# Fitting a nanobody to a cyclophilin-like domain

An isoleucine on a β-strand lies at the centre of the site considered here, with a tyrosine and a proline nearby and charged residues around the edges. The target is a cyclophilin-like domain-containing protein from the TACK group of archaea, and the binder is a 118-residue nanobody. All structures and binding outcomes described here are computed, not measured.

Target sequence: MKTAKEGECIIEISTASQESFRIRLLRAVAPLTVSQIMRKLPLKSTVIIHEGKMYIPLDVDAKMDKTVKKAARGDVTYSTISKSMVIYMKDSEIQKPEIKLGQALDIDELSKMKSGTSIILRGECK

Starting nanobody: QVQLQESGGGLVQAGGSLRLSCAASGTIFFEIFMGWYRQAPGKERELVAGIFGGGLTFYADSVKSRFTISRDNAKNTVYLQMNSLKPEDTAVYYCAAIVSAPGPHLYWGQGTQVTVSS

Co-folded model of the target and the binder:
């Protein structure tokens, strides 16, 4: 049972064609990293798509939050090596540990995005 | 602003090799990502190889084991070593970079033609 203090943050990812997609970040899972991400928003970025992963560069000082070695489709992590938020479009093993952040709410629609697309991230937390 | 200059393209026979270079210059040199895309006539541009500032590399399945991306930080340059070239590799190759300031933006070079004859 989640406690009353467990918050979630919703990030809306929008494109120039006015498509939008949502991801959910969970403070209980990665409180320091989620806080730093939300403080940077709104943020313009771009996507890099390769081998079932979507990389969204963003410059945060990720700290000692819990890491994972596996990801399922729809999982959202942060990679200190790529300095990117990573959205998994297929189940994958993670070669270098990444910080689990949450889940994409629109993964099927997100999976259709093309590499190189410019995006804007906006969000808020409860 | 960031400027990208590609070099090293040309005509080569199948089975041959080429090495592409992409030199980045500008007021701010902090690179999040540098990579190579290619576009053949009538096809969509595709990511061929990339390298992040922290050293993570990746390759399209079609070029794995034949292409190697590398980086010379002192020269702010990335290279694409292309071995065992096939006619299917014929395309315009574009360098791309994402830098952190004033914010993540994908910058493109003008492209260099690679033609692989059979």
């Amino acid at each position: 049972m989640k406690t009353a203090k467990e918050g979630e943050c919703i990030i809306e990812i929008s494109t120039a064609s006015q498509e939008s997609f949502r991801i959910r970040l969970l403070r209980a899972v990665a409180p320091l990293t989620v806080s730093q991400i939300m403080r940077k928003l709104p943020l313009k970025s771009t996507v890099i798509i390769h081998e079932g992963k979507m990389y969204i560069p963003l410059d945060v000082d990720a700290k000692m939050d819990k890491t994972v070695k596996k990801a399922a489709r729809g999982d959202v992590t942060y990679s200190t090596i790529s300095k990117s938020m990573v959205i998994y479009m297929k189940d994958s093993e993670i070669q270098k540990p990444e910080i689990k952040l949450g889940q994409a709410l629109d993964i099927d629609e997100l999976s259709k995005m093309k590499s190189g697309t410019s995006i804007i991230l906006r969000g808020e937390c409860k | 602003q960031v400027q990208l200059q590609e070099s090293g393209g040309g005509l080569v026979q199948a089975g041959g090799s080429l090495r592409l270079s992409c030199a980045a210059s500008g007021t701010i040199f902090f690179e999040i990502f540098m990579g190579w895309y290619r576009q053949a006539p009538g096809k969509e541009r595709e990511l061929v190889a990339g390298i992040f500032g922290g050293g993570l590399t990746f390759y399209a399945d079609s070029v794995k084991s034949r292409f190697t991306i590398s980086r010379d930080n002192a020269k702010n340059t990335v290279y694409l070593q292309m071995n065992s070239l096939k006619p299917e590799d014929t395309a315009v190759y574009y360098c791309a970079a994402i830098v952190s300031a004033p914010g993540p933006h994908l910058y493109w070079g003008q492209g260099t033609q690679v033609t692989v004859s059979s």

Residues are numbered sequentially along each chain, not by an antibody scheme.

In the starting model, that isoleucine, target Ile48, is surrounded by the binder's Phe33 (CDR1), Phe52 and Phe58 (CDR2), and Ile98 (CDR3). Binder Ile32 rests against target Pro57, while framework residues Glu44 and Lys64 form salt bridges with target Lys114 and Glu51, respectively. Each variant changes the binder and is compared with the template, the best design up to that point.

## 1. Positions 33 and 58

Changing Phe33 to Lys and Phe58 to Trp gives a large predicted loss of binding. In the template, both phenylalanines contact target Ile48, and Phe58 also meets target His50. The variant cannot be placed reliably on the target. A charge beside Ile48 could be costly, as could the bulkier ring, but their effects cannot be separated. The starting design remains the template.

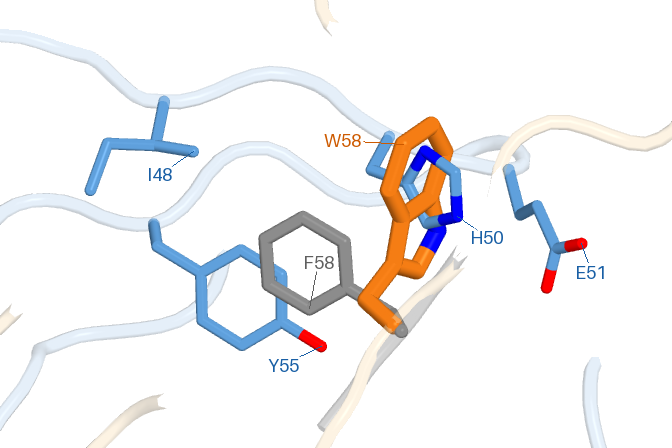
Phe58 to Trp, overlaid on the template's pose near target Ile48, His50, Glu51 and Tyr55, with the old side chain gray, the new one orange and target residues blue. Each close-up shows one of several predicted models, with close polar atoms joined by dashes; some don't hold up in repeat predictions, and the text doesn't count them.

## 2. Position 58

Phe58 to Gly is predicted to impair binding and is not kept. Glycine removes the ring that lay against target Ile48 and His50, and the model finds no dependable binding arrangement. This CDR2 position probably needs a side chain to cover that surface.

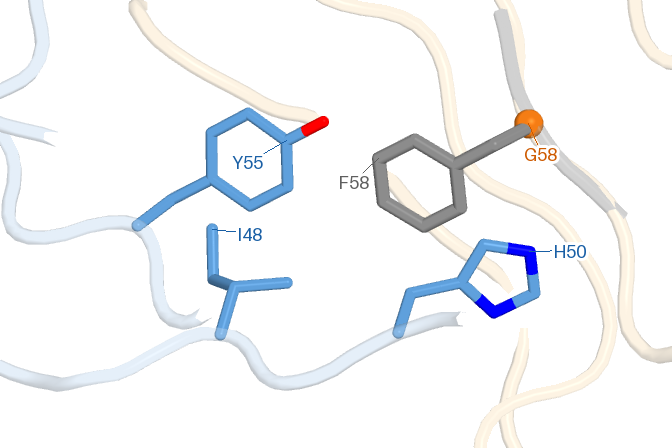
Phe58 to Gly, overlaid on the template's pose near target Ile48, His50 and Tyr55.

## 3. Position 104

With Pro104 changed to Gly in CDR3, predicted binding is essentially unchanged. Proline's contact with target Ser45 gives way to a hydrogen bond from the glycine backbone to target Thr46. The two may roughly balance, and the proline ring appears dispensable. The template stays as it is.

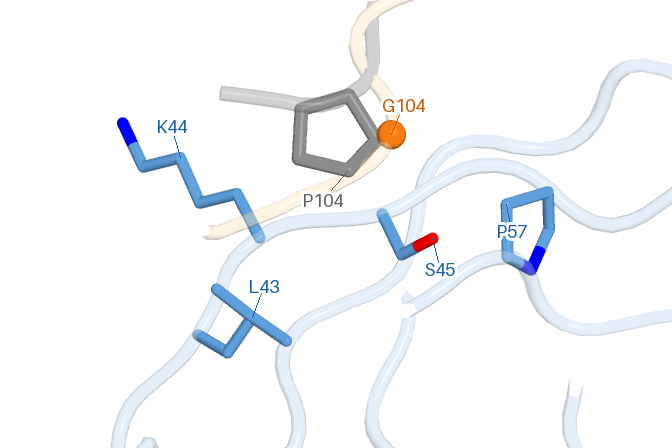
Pro104 to Gly beside target Leu43, Lys44, Ser45 and Pro57.

## 4. Position 58

Phe58 to Leu is predicted to improve binding. Leucine keeps the contact with target His50 but exchanges target Ile48 for Tyr55, and nearby binder Leu56 now meets target Ile81. A medium-sized aliphatic side chain may fit this surface better than a rigid ring, letting CDR2 settle more closely. This variant becomes the template.

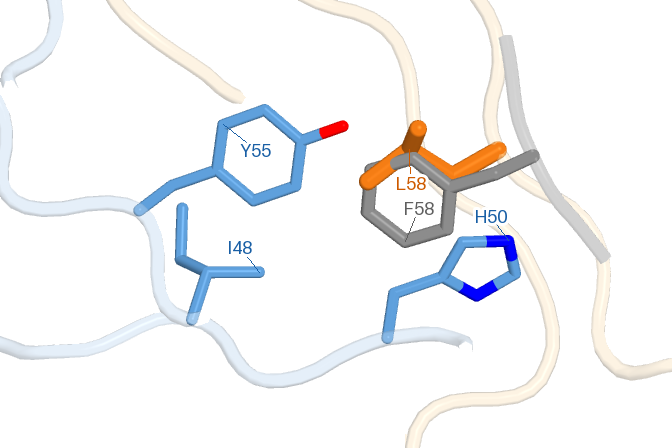
Phe58 to Leu beside target Ile48, His50 and Tyr55.

## 5. Positions 98 and 103

Ile98 to Leu together with Gly103 to Asn, both in CDR3, yields a predicted loss. Leu98 retains target Thr46 and Pro57 but loses Ile48. Asn103 reaches target Lys44, where glycine had no lasting contact.

Elsewhere, binder Phe52 leaves target Ile48, binder Pro104 leaves target Pro57, and the salt bridge from binder Lys64 to target Glu51 breaks, although Glu51 gains a hydrogen bond with the backbone of binder Asp61. Poorer coverage of Ile48 may contribute, but neither change can be singled out from this pair, which is dropped.

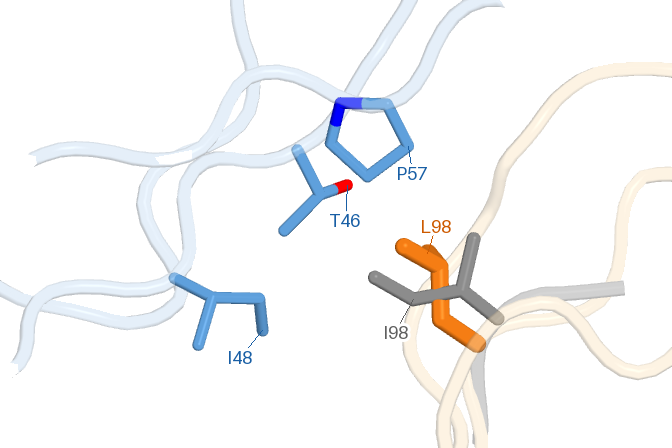
Ile98 to Leu beside target Thr46, Ile48 and Pro57.

## 6. Position 58

When Leu58 is changed to Lys, predicted binding is sharply reduced. Leucine sat against target His50 and Tyr55, whereas the lysine variant has no trustworthy modelled position. Lysine offers a long carbon chain, but its charged tip is costly to shield from water, which probably suits this patch poorly. Leu58 stays.

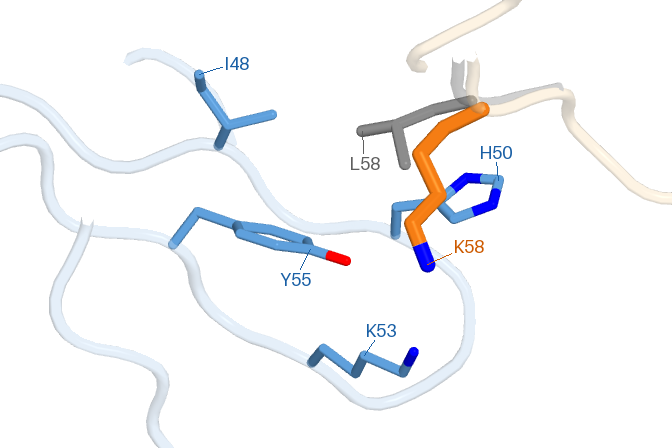
Leu58 to Lys, overlaid on the template's pose near target Ile48, His50, Lys53 and Tyr55.

## 7. Positions 54 and 106

Gly54 to Phe in CDR2, combined with Leu106 to Ile in CDR3, leaves predicted binding about level. Glycine only grazed target Ile81, while the new ring lies against target Lys83. Ile106 keeps leucine's contact with target Thr46 but loses Gly116. The changes may offset each other or may both matter little, and neither is carried forward.

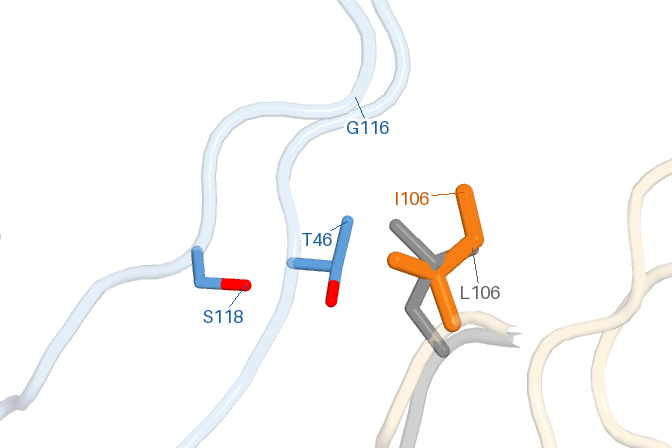
Leu106 to Ile beside target Thr46, Gly116 and Ser118.

## 8. Position 98

Ile98 to Leu, now alone, is predicted to impair binding. Leucine touches the same target residues as isoleucine, Thr46, Ile48 and Pro57, so its own contacts do not explain the result. Binder Pro104 again loses target Pro57, however. Isoleucine branches closer to the backbone and may hold CDR3 in a more suitable shape. The template keeps Ile98.

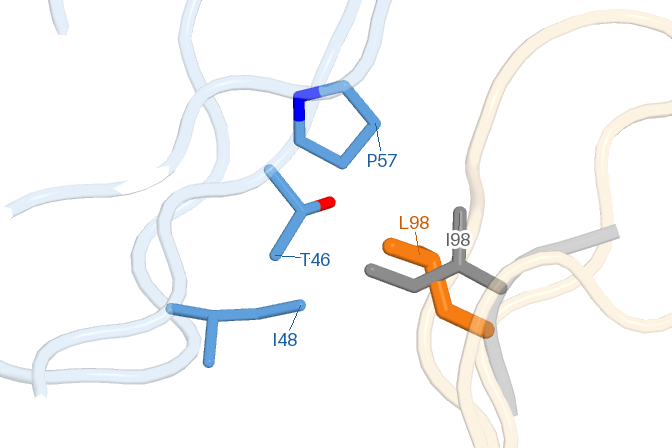
Ile98 to Leu, as a single change, beside target Thr46, Ile48 and Pro57.

## 9. Positions 102 and 104

Changing Pro102 to Arg and Pro104 to Ile brings a predicted gain. Neither proline nor arginine at 102 makes a persistent contact with the target. Ile104 keeps target Leu43 and Ser45 but gives up Pro57, which Pro104 touched in this template.

New contacts join binder Phe30 to target Lys83 and binder Ser100 to target Asp59, while binder Leu106 loses target Gly116. Removing two prolines may let CDR3 adjust to the surface, although neither change can be credited alone. Both enter the template.

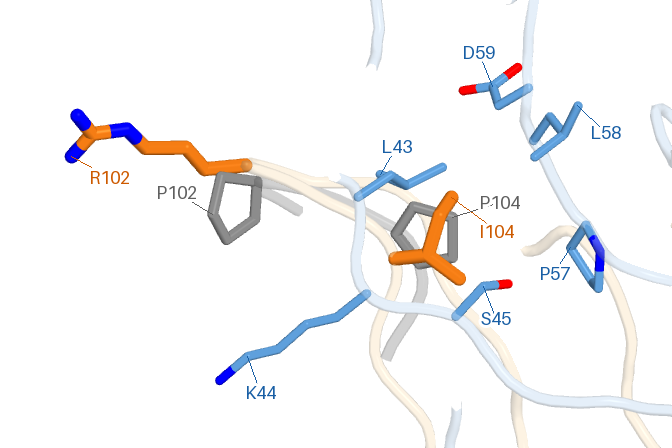
Pro102 to Arg and Pro104 to Ile, with target Leu43, Lys44, Ser45, Pro57, Leu58 and Asp59.

## 10. Position 52

Phe52 to Leu causes a large predicted loss and is discarded. Leucine still touches target Tyr55 and Ser82 but no longer reaches Ile48. A new contact between binder Leu56 and target Tyr55 does not compensate. Unlike position 58, this CDR2 position seems to need the length and breadth of a ring.

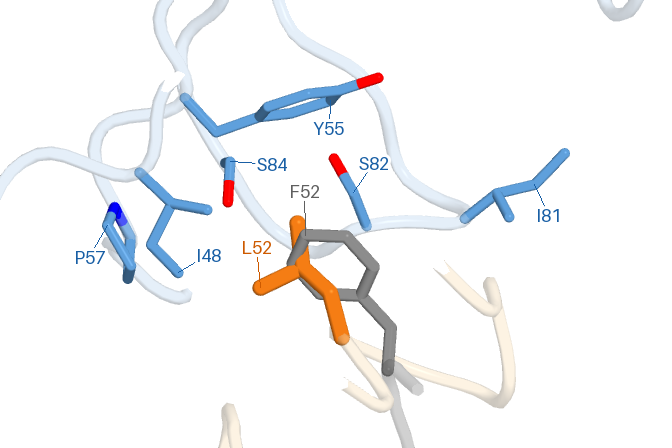
Phe52 to Leu among target Ile48, Tyr55, Pro57, Ile81, Ser82 and Ser84.

## 11. Position 103

Gly103 to Asn improves predicted binding. Where glycine had no regular partner, asparagine lies against target Lys44 and hydrogen-bonds to its backbone. Binder Ile104 adds a backbone-to-backbone hydrogen bond with the same lysine and reaches target Pro57, and binder Leu106 regains target Gly116.

The amide probably fastens CDR3 to the edge of the target strand. Variant 5 also contained Asn103, but alongside Leu98 and both prolines, so a losing pair need not condemn each of its members. This variant becomes the template.

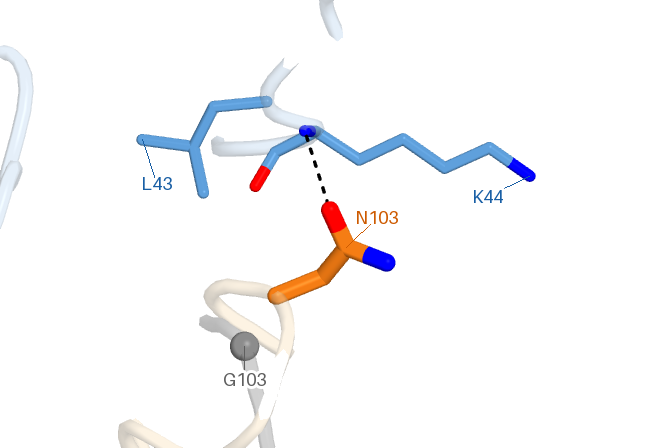
Gly103 to Asn beside target Leu43 and Lys44.

## 12. Position 33

With Phe33 changed to Ile, predicted binding is greatly reduced. Isoleucine still touches target Ile48, but binder Phe52 no longer does. Binder Phe30 also loses target Lys83, and binder Leu47 loses target His50. The ring at 33 may brace its neighbours, a role that hydrophobicity alone would not fill. Phe33 is retained.

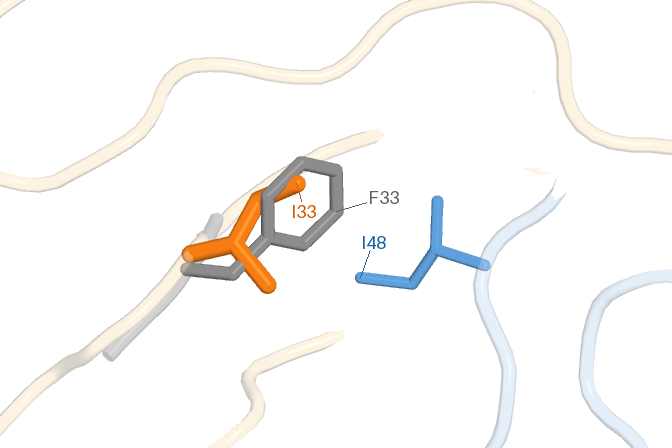
Phe33 to Ile beside target Ile48.

## 13. Positions 32 and 100

Ile32 to Asn with Ser100 to Asn is predicted to impair binding severely. In CDR1, Asn32 abandons target Pro57 and hydrogen-bonds to the backbone of target Ser82 and Lys83. In CDR3, Asn100 loses serine's hydrogen bond and close contact with target Asp59.

Binder Gly54 and Gly55 gain backbone hydrogen bonds with target Ile81, but binder Ile98 leaves target Ile48 and binder Asn103 loses its bond to target Lys44. The new polar contacts apparently cannot repay these losses. Either change could be responsible, and neither is kept.

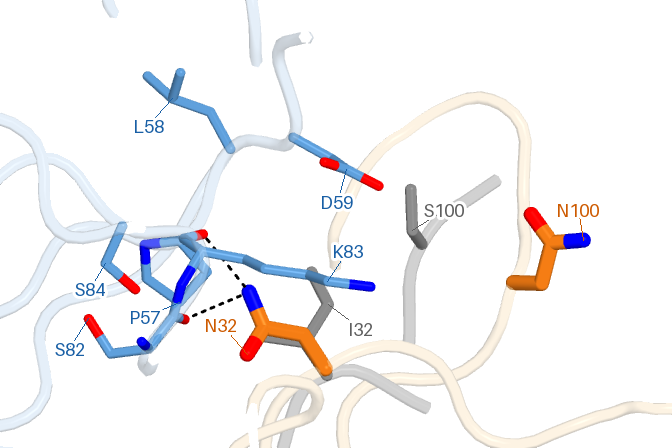
Ile32 to Asn and Ser100 to Asn, with target Pro57, Leu58, Asp59, Ser82, Lys83 and Ser84.

## 14. Position 104

A predicted loss follows the change of Ile104 to Tyr. Tyrosine keeps target Leu43, Ser45 and Pro57, reaches target Leu58, and forms hydrogen bonds with target Thr46 and the backbone of target Asp59. However, the backbone pairing with target Lys44 disappears, and binder Ile98 loses target Thr46. The large ring may win its own contacts by displacing the loop. Ile104 stays.

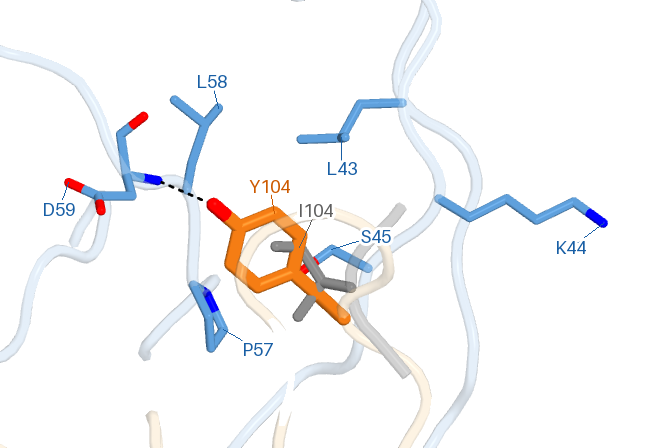
Ile104 to Tyr among target Leu43, Lys44, Ser45, Pro57, Leu58 and Asp59.

## 15. Position 100

Ser100 to Ile reduces predicted binding substantially and is set aside. Isoleucine remains against target Asp59 but cannot replace serine's side-chain hydrogen bond, and binder Ile104 loses target Leu43. Since the polar Asn100 of variant 13 also fails to engage Asp59, both small size and a hydroxyl probably matter here.

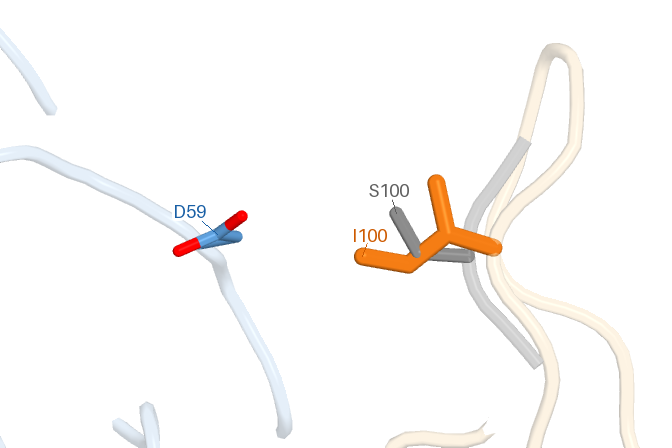
Ser100 to Ile beside target Asp59.

## 16. Positions 103 and 106

Asn103 to Asp, paired with Leu106 to Ala, is predicted to impair binding. Aspartate preserves the contact and backbone hydrogen bond with target Lys44 but forms no salt bridge. Alanine keeps target Thr46 and loses Gly116, and binder Phe30 leaves target Lys83. Variant 7 also lost Gly116 with little net effect, so the contacts do not settle whether the added charge or the shorter side chain is responsible. The template is unchanged.

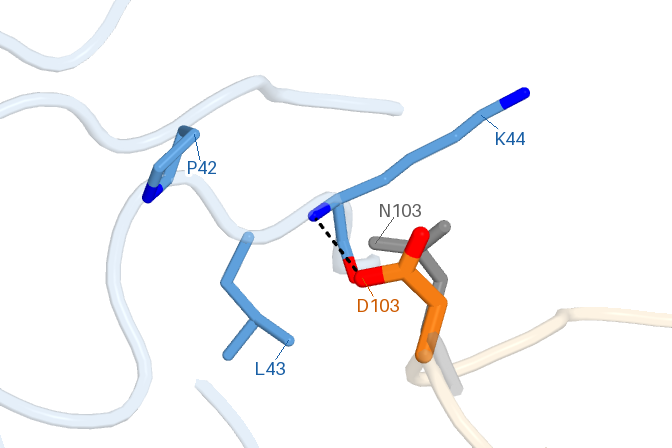
Asn103 to Asp beside target Pro42, Leu43 and Lys44.

## 17. Position 52

Phe52 to Leu, tested in the template containing Asn103, again gives a large predicted loss. As before, leucine keeps target Tyr55 and Ser82 but misses Ile48. Binder Ser100 also disengages from target Asp59, and binder Tyr37 loses its close contact with target Ser115. Scattered gains, including a backbone hydrogen bond between binder Gly54 and target Ile81, do not make up for this. The repeat supports the inference that the ring is needed to reach Ile48, and Phe52 stays.

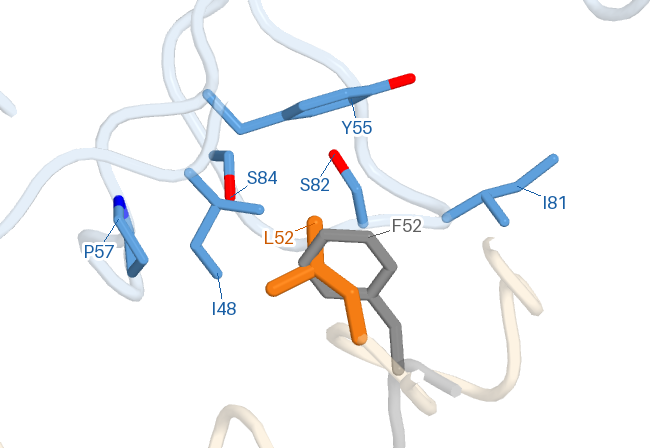
Phe52 to Leu in the Asn103 template, among target Ile48, Tyr55, Pro57, Ile81, Ser82 and Ser84.

## The resulting design

Variant 11 is the best design overall. It carries Phe58 to Leu, Pro102 to Arg, Gly103 to Asn and Pro104 to Ile. Its predicted binding is much improved over the starting design, and its interface is modelled with confidence.

Final nanobody: QVQLQESGGGLVQAGGSLRLSCAASGTIFFEIFMGWYRQAPGKERELVAGIFGGGLTLYADSVKSRFTISRDNAKNTVYLQMNSLKPEDTAVYYCAAIVSARNIHLYWGQGTQVTVSS

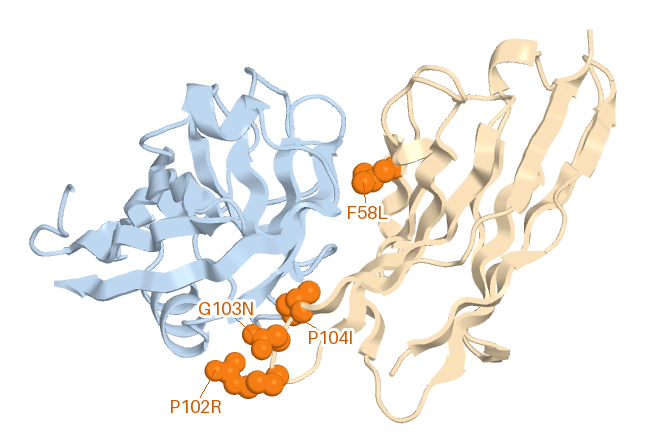
The whole final complex, with the target pale blue, the binder pale orange and the side chains that differ from the start shown as orange spheres.

## What this target asks of a binder

The predictions favor a closely fitted hydrophobic centre. Around target Ile48, the binder does best with aromatic rings at 33 and 52 and isoleucine at 98. Leucine at 58 suits target His50 and Tyr55 better than phenylalanine, glycine or lysine. Binder Ile32 covers target Pro57 and Leu106 covers target Thr46, though neither is tested alone.

At the rim, the predictions favor small, well-placed polar groups in CDR3: Ser100 for target Asp59 and Asn103 for the backbone of target Lys44. Binder Ile104 adds backbone pairing and covers target Leu43, Ser45 and Pro57. Arg102 accompanies it without a direct role at the interface. The framework salt bridges to target Lys114 and Glu51 persist, but their value is untested.

The changes to avoid, by these predictions, are aliphatic replacements for the central rings, leucine at 98, a positive charge or a missing side chain at 58, a larger nonpolar residue at 100 and a bulky ring at 104. Added contacts are expected to help only when they leave the neighbouring ones in place.